Researcher: The target is CobE, a cobalamin biosynthesis protein from Pseudomonas: MPDPVIIAGLGCRRGCTAAELHELLEKTLEQFALPLSALDGLASSTRKRGEAGLLQLAAGLGLPLDFYTAEQLMPYESQLSEGSEFVRELTGAASVAEASALAGAVERTGRSASLLCRKRRSTAATLAIARA

The starting binder is a nanobody, numbered sequentially along its chain: DVQLVESGGGLVQPGGSLRLSCAASGDTSNILLMGWYRQAPGKQRELVATIAIGGDTNYADSVKGRFTISRDNAKNTVYLQMNSLRPEDTAVYYCNAIGQGPGRRLTEYWGQGTLVTVSS

Backbone model:
Amino acid sequence: MPDPVIIAGLGCRRGCTAAELHELLEKTLEQFALPLSALDGLASSTRKRGEAGLLQLAAGLGLPLDFYTAEQLMPYESQLSEGSEFVRELTGAASVAEASALAGAVERTGRSASLLCRKRRSTAATLAIARA
Amino acid sequence: DVQLVESGGGLVQPGGSLRLSCAASGDTSNILLMGWYRQAPGKQRELVATIAIGGDTNYADSVKGRFTISRDNAKNTVYLQMNSLRPEDTAVYYCNAIGQGPGRRLTEYWGQGTLVTVSS
């Protein structure tokens, strides 16, 4: 039985630092008793291709980083809306973290994915973790 | 691999200007982001400015309105125009690039640095 594929999805405001992203990731992994080595990759929106902090995080961790278009994220954003009270949340960064984690896990495996960790926030960043 | 060579550093009086250049060579087709960082003595390296492959730019608050990053795609060269220089801008300035290689893994590349001294 192959191990599950685990993807961290990230959203961020313009100019978010790698340090802030890394701190959010470490705290979230500790809370859910996951080692960093459990992650198979990172994911985000194509709108974040130019965010130095995000790119630096991925380079420093030695993890692949995949980007998904709004079109690719849309099915997952719809799924998340149906399953929760999403209307009270900010639509951008929150949706990107969860949707991109799910998209990344599905793309890697061809199997359906679920969230291990619902959206977590820092000042300028959001993070979610998905498994497939 | 990508190689980065900076030029344009030097001594300048407060209020003056300098233009830094960073020429990229090697496997440049996979570069996603280029930028400038600086490190003053006794301080940590800090972001100055970045420019993404699509043209989007980002600046540290301390340099907004004074520094401009730009790119010449034909020459694979990124420039930092530094105006209204202050003694606090004294630092070694490093060119940085982030490229995506096999397996969608990212690699950072650094130049050797060019010294900018702002002093009377």

How does it sit?

Modeller: The structures and binding effects here are all computed, so treat them as plausible estimates rather than measurements. The binder's L33 in CDR1 and I98 and L106 in CDR3 cover a target helix bearing A52, L55, Q56, A58 and A59. Binder Y37 and E108 hydrogen-bond to target Q56. CDR3 also follows the target's adjoining loop and strand, from G62 to D66, while binder T57 in CDR2 reaches target R14.

Researcher: What does A52L in the binder do to complex formation?

Modeller: Complex formation is predicted to be strongly disfavoured. This CDR2 alanine just grazes target G50, and with leucine no reliable pose emerges. There may be too little room for a larger side chain.

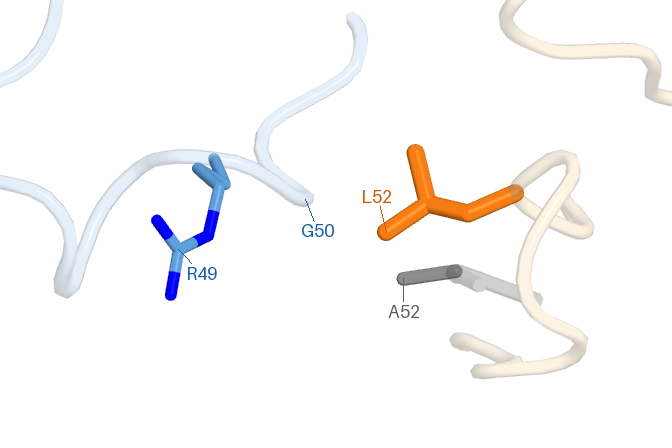
Binder A52L near target R49 and G50, with the old side chain gray, the new one orange and target residues blue. Only one of the repeated predictions is pictured each time, with dashes for its possible hydrogen bonds; only those that persist from model to model count as bonds in the text.

Researcher: Does L106S do anything to binding at all?

Modeller: Yes, it is predicted to weaken it greatly. The leucine lies against target L55, A58, A59 and L65, between helix and strand, while the serine variant cannot be placed with confidence. A small polar group probably cannot cover that hydrophobic patch.

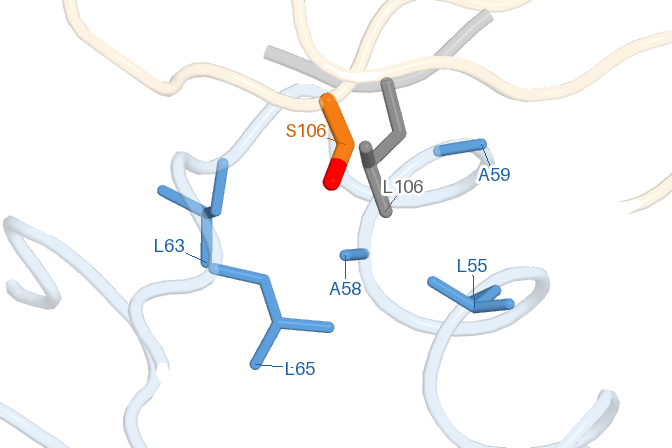
Binder L106S with target L55, A58, A59, L63 and L65.

Researcher: Rank I98V against the template, our best design so far. Which binds more strongly?

Modeller: The template, by a wide predicted margin. Isoleucine rests on target L55 and Q56, and valine yields no dependable complex. Both are branched and hydrophobic, so the extra carbon's reach seems to matter.

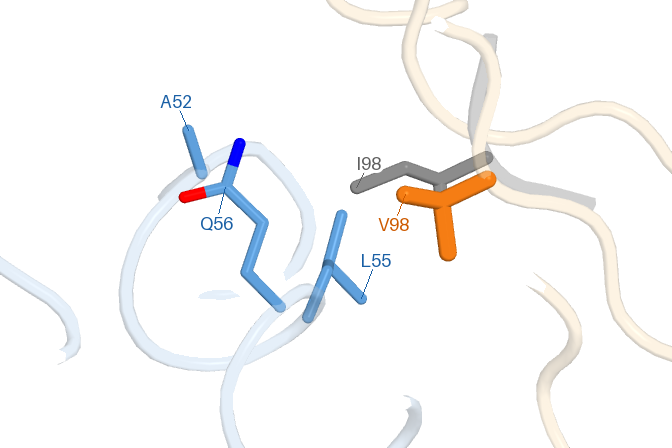
Binder I98V with target A52, L55 and Q56.

Researcher: Tell me whether L106P raises binding.

Modeller: It doesn't; it lowers predicted binding. Proline keeps contact with target A58 and A59 and picks up P64, but loses L55 and L65. Its compact ring apparently replaces only part of leucine's nonpolar surface.

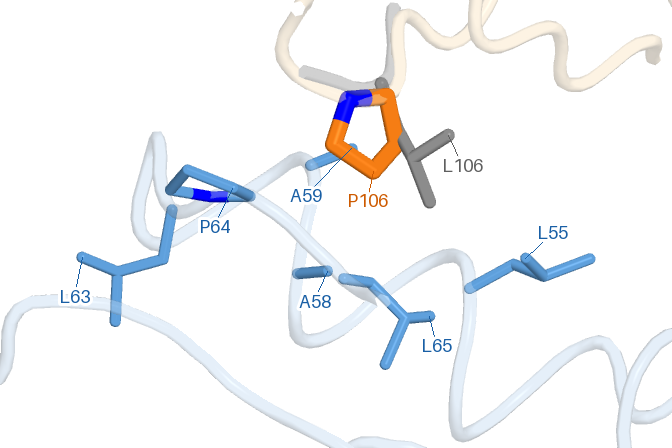
Binder L106P with target L55, A58, A59, P64 and L65.

Researcher: Good or bad for binding: L32T?

Modeller: Very bad, in the prediction. This CDR1 leucine only brushes target L55, yet threonine leaves the binder without a convincing placement. So light a contact does not explain a loss this large.

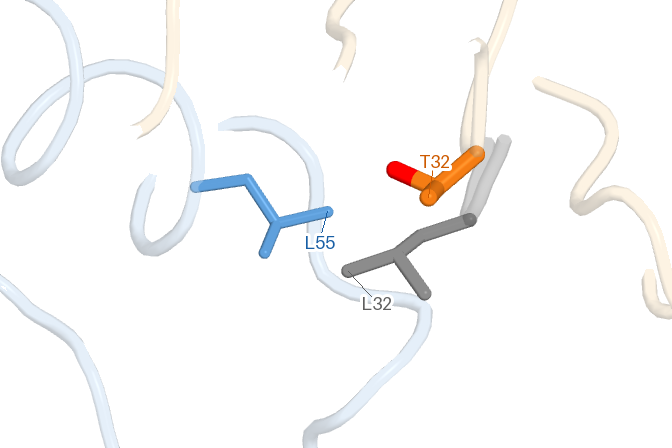
Binder L32T beside target L55.

Researcher: Predict the effect of L33M on complex formation.

Modeller: It is expected to be about unaffected, so the template stays. Methionine covers target G50, A52 and L55 as leucine does, suggesting that either hydrophobic chain serves. Elsewhere, binder N58 gains a hydrogen bond to the backbone of target G50, while binder Q100 and R104 lose theirs to the backbone of target L65.

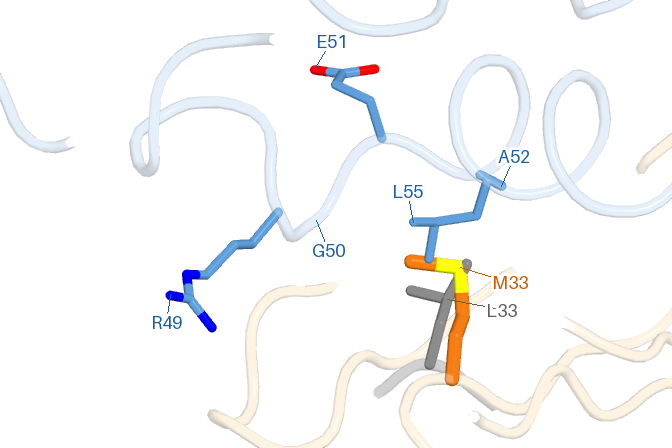
Binder L33M with target R49, G50, E51, A52 and L55.

Researcher: Does I98D make any difference to binding?

Modeller: Yes, modelled binding is far weaker. Where isoleucine meets target L55 and Q56, aspartate gives no trustworthy arrangement. Like valine it is short, and burying its charge beside a leucine would probably add a further cost.

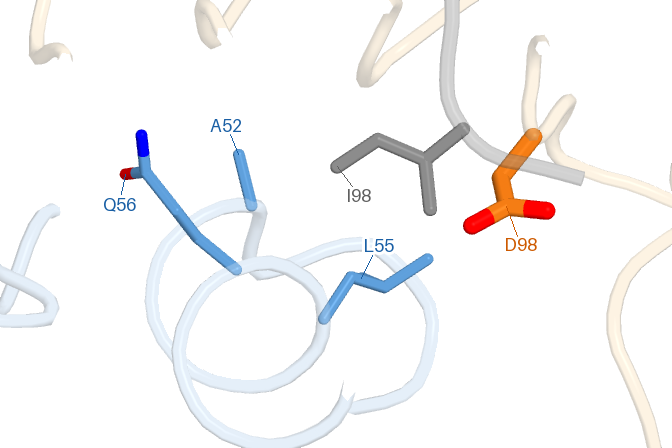
Binder I98D with target A52, L55 and Q56.

Researcher: Which binds more strongly, T50F or the template?

Modeller: The template is predicted to be much stronger. The CDR2 threonine makes only glancing contact with target A52, and with phenylalanine the pose is uncertain. An aromatic ring may crowd the approach to the helix.

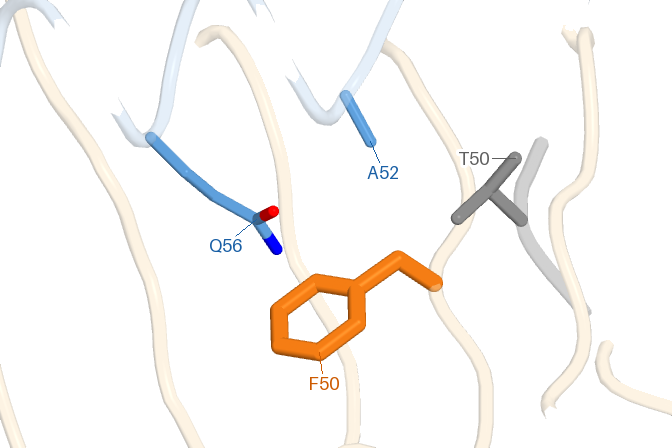
Binder T50F with target A52 and Q56.

Researcher: Does L106G raise binding?

Modeller: It doesn't; predicted binding drops sharply, with no settled pose. Glycine has no side chain to replace leucine against target L55, A58, A59 and L65. Together with serine and the milder loss from proline, this suggests that the position needs nonpolar bulk.

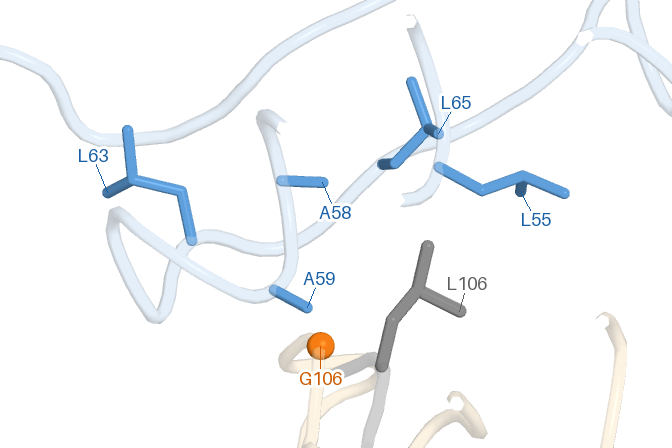
Binder L106G with target L55, A58, A59, L63 and L65.

Researcher: Is G99A good or bad for binding?

Modeller: Good, by the prediction, and this variant becomes the template. Neither residue makes a lasting target contact, so contacts do not explain the gain. Alanine allows fewer backbone conformations than glycine and might steady CDR3 between binder I98 and Q100.

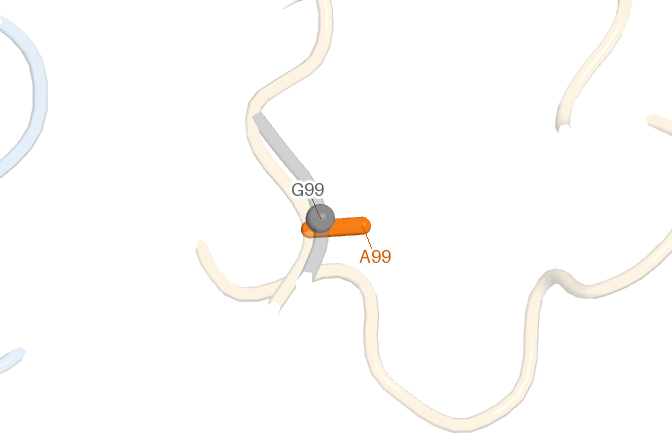
Binder G99A, with no target residue near enough to draw.

Researcher: On that template, how does G103E affect complex formation?

Modeller: It is predicted to leave it essentially unchanged, and the substitution is not kept. Glycine and glutamate both just skim target P64. This CDR3 position seems peripheral enough to accept a charge without benefiting from it.

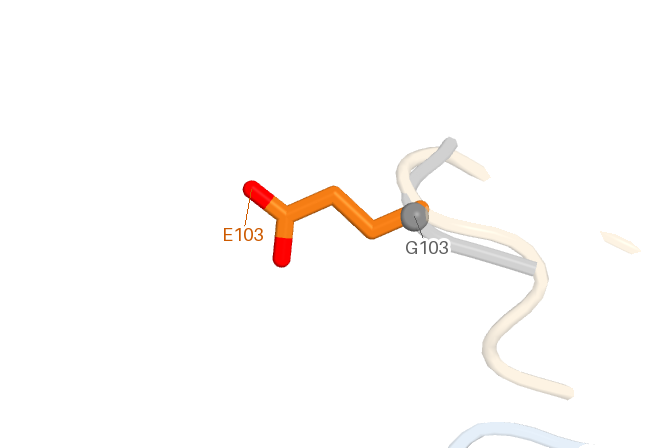
Binder G103E, with no target residue in drawing range.

Researcher: Does D56S do anything to binding?

Modeller: Yes, it is expected to weaken it, so aspartate stays. Neither side chain at this CDR2 position holds a steady target contact, which leaves the cause unclear. Longer-range attraction between the aspartate and target R14 is one possibility.

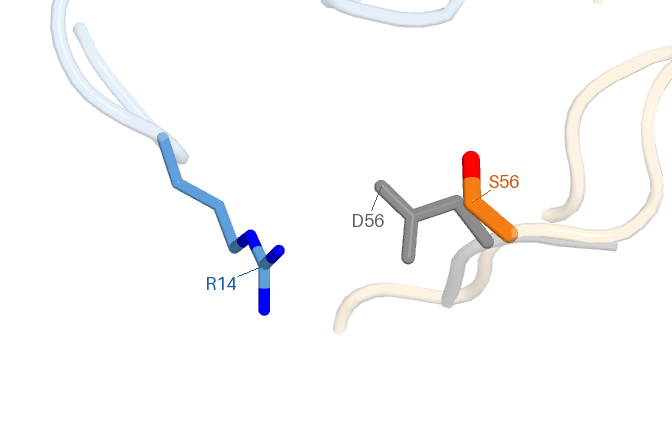
Binder D56S with target R14.

Researcher: How does I53S rank against the template?

Modeller: The variant appears stronger in the prediction, so I53S joins G99A in the template. Neither isoleucine nor serine consistently touches the target. A small polar residue might suit the CDR2 loop better, but the contacts offer no explanation.

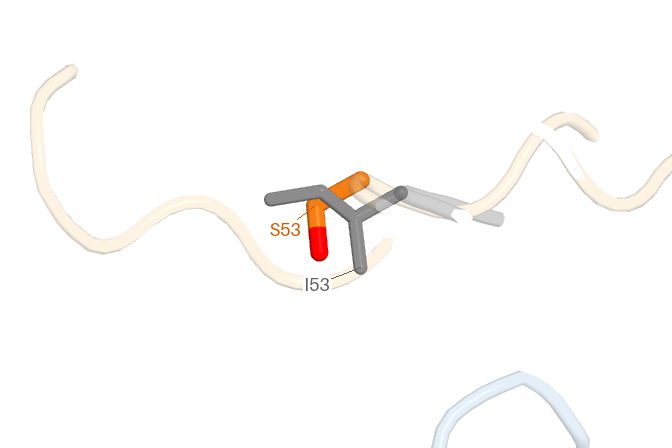
Binder I53S, with no target residue close enough to show.

Researcher: Say whether T57D raises binding.

Modeller: It doesn't; predicted binding is flat, and threonine stays. Both residues hydrogen-bond to target R14 through their own backbone, which may be why the side chain matters little. The added negative charge forms no modelled salt bridge.

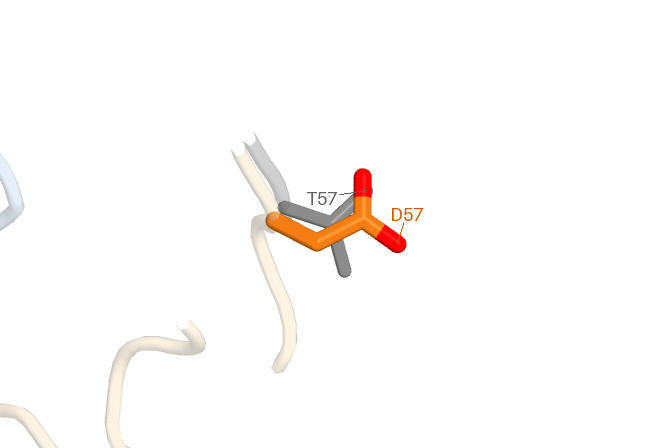
Binder T57D, with no target residue drawn.

Researcher: Good or bad for binding: R105F?

Modeller: Good, as modelled, and it enters the template. Arginine hydrogen-bonds to the backbone of target G62 and leans on P64. Phenylalanine gives up that bond but lies across target G62, L63 and P64. Broader packing by a flat nonpolar ring seems to suit this loop better.

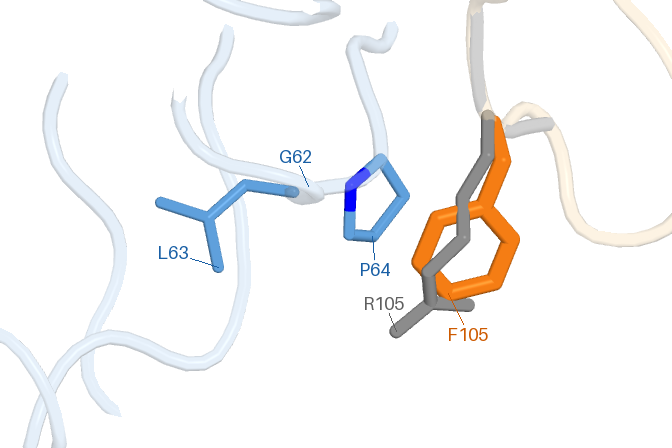
Binder R105F with target G62, L63 and P64.

Researcher: What is the forecast for complex formation with N58F?

Modeller: It is predicted to be about the same, so asparagine stays. In the current template, this CDR2 residue both hydrogen-bonds to target R14 and rests against it. Phenylalanine packs against target R14 and G15 without that bond, and binder Q100 loses its bond to the backbone of target L65. The gains and losses may cancel.

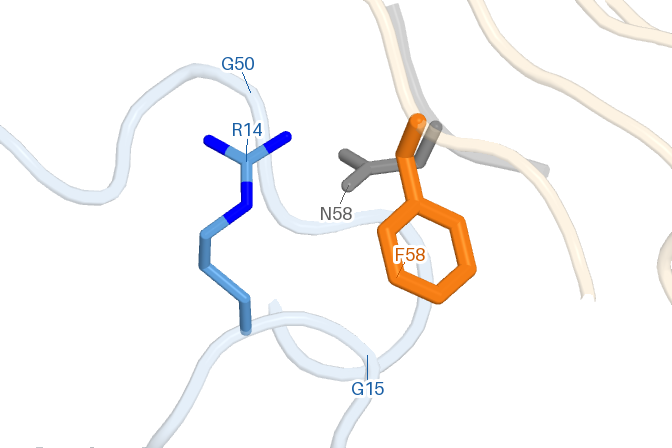
Binder N58F with target R14, G15 and G50.

Researcher: Does F105P change binding at all?

Modeller: Yes, it is predicted to weaken it severely. Proline scarcely reaches target G62, L63 and P64, which phenylalanine covers, and the binder shifts. Binder A52 now meets target G50, and binder I98 meets target A59. However, binder L33 loses its packing with target G50, binder N58 loses its packing with target R14, and the backbone hydrogen bond between binder R104 and target L65 disappears. Proline probably both removes useful surface and distorts CDR3.

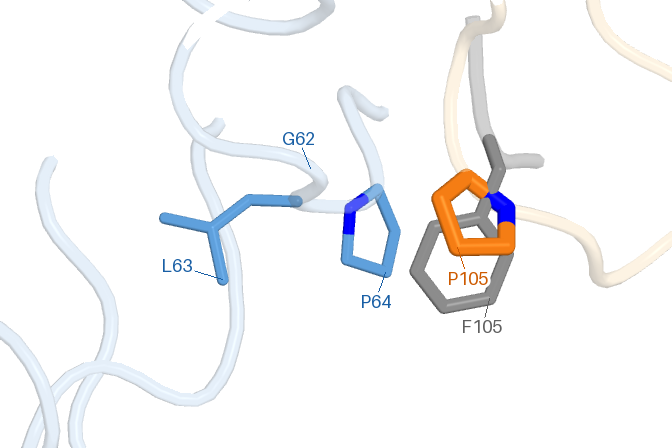
Binder F105P with target G62, L63 and P64.

Researcher: Which design is best overall?

Modeller: G99A+I53S+R105F, which is predicted to bind far better than the starting design and has a confidently modelled interface. Its sequence is: DVQLVESGGGLVQPGGSLRLSCAASGDTSNILLMGWYRQAPGKQRELVATIASGGDTNYADSVKGRFTISRDNAKNTVYLQMNSLRPEDTAVYYCNAIAQGPGRFLTEYWGQGTLVTVSS

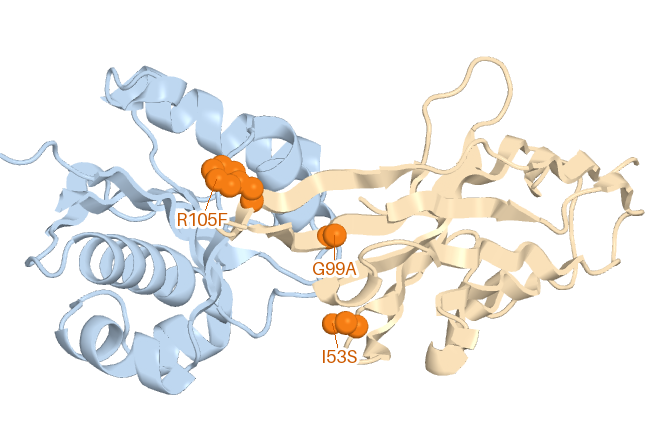
The whole final complex, with the target pale blue, the binder pale orange and the side chains changed by G99A+I53S+R105F as orange spheres.

Researcher: What does this target want from a binder?

Modeller: The predictions favour hydrophobic side chains of the right size around target L55. On the binder, that means leucine at 32 and 106, isoleucine at 98, and leucine or methionine at 33. They also favour phenylalanine at binder 105, over the target loop from G62 to P64.

Polar contacts surround that core in the best design. Binder Y37 and E108 hydrogen-bond to target Q56, binder Q100 and R104 to the backbone of target L65, and binder R104 forms a salt bridge with target D66, though it also lies near the like charge of target R108. No variant alters those binder positions, so their individual worth is unknown. Binder T57 and N58 engage target R14 and tolerate aspartate and phenylalanine respectively. Away from direct contact, the predictions prefer alanine at binder 99, serine at 53 and aspartate at 56.

On the binder, they argue against bulky residues at 50 and 52, threonine at 32, shorter side chains at 98 and 106, whether polar or not, and proline at 105 or 106.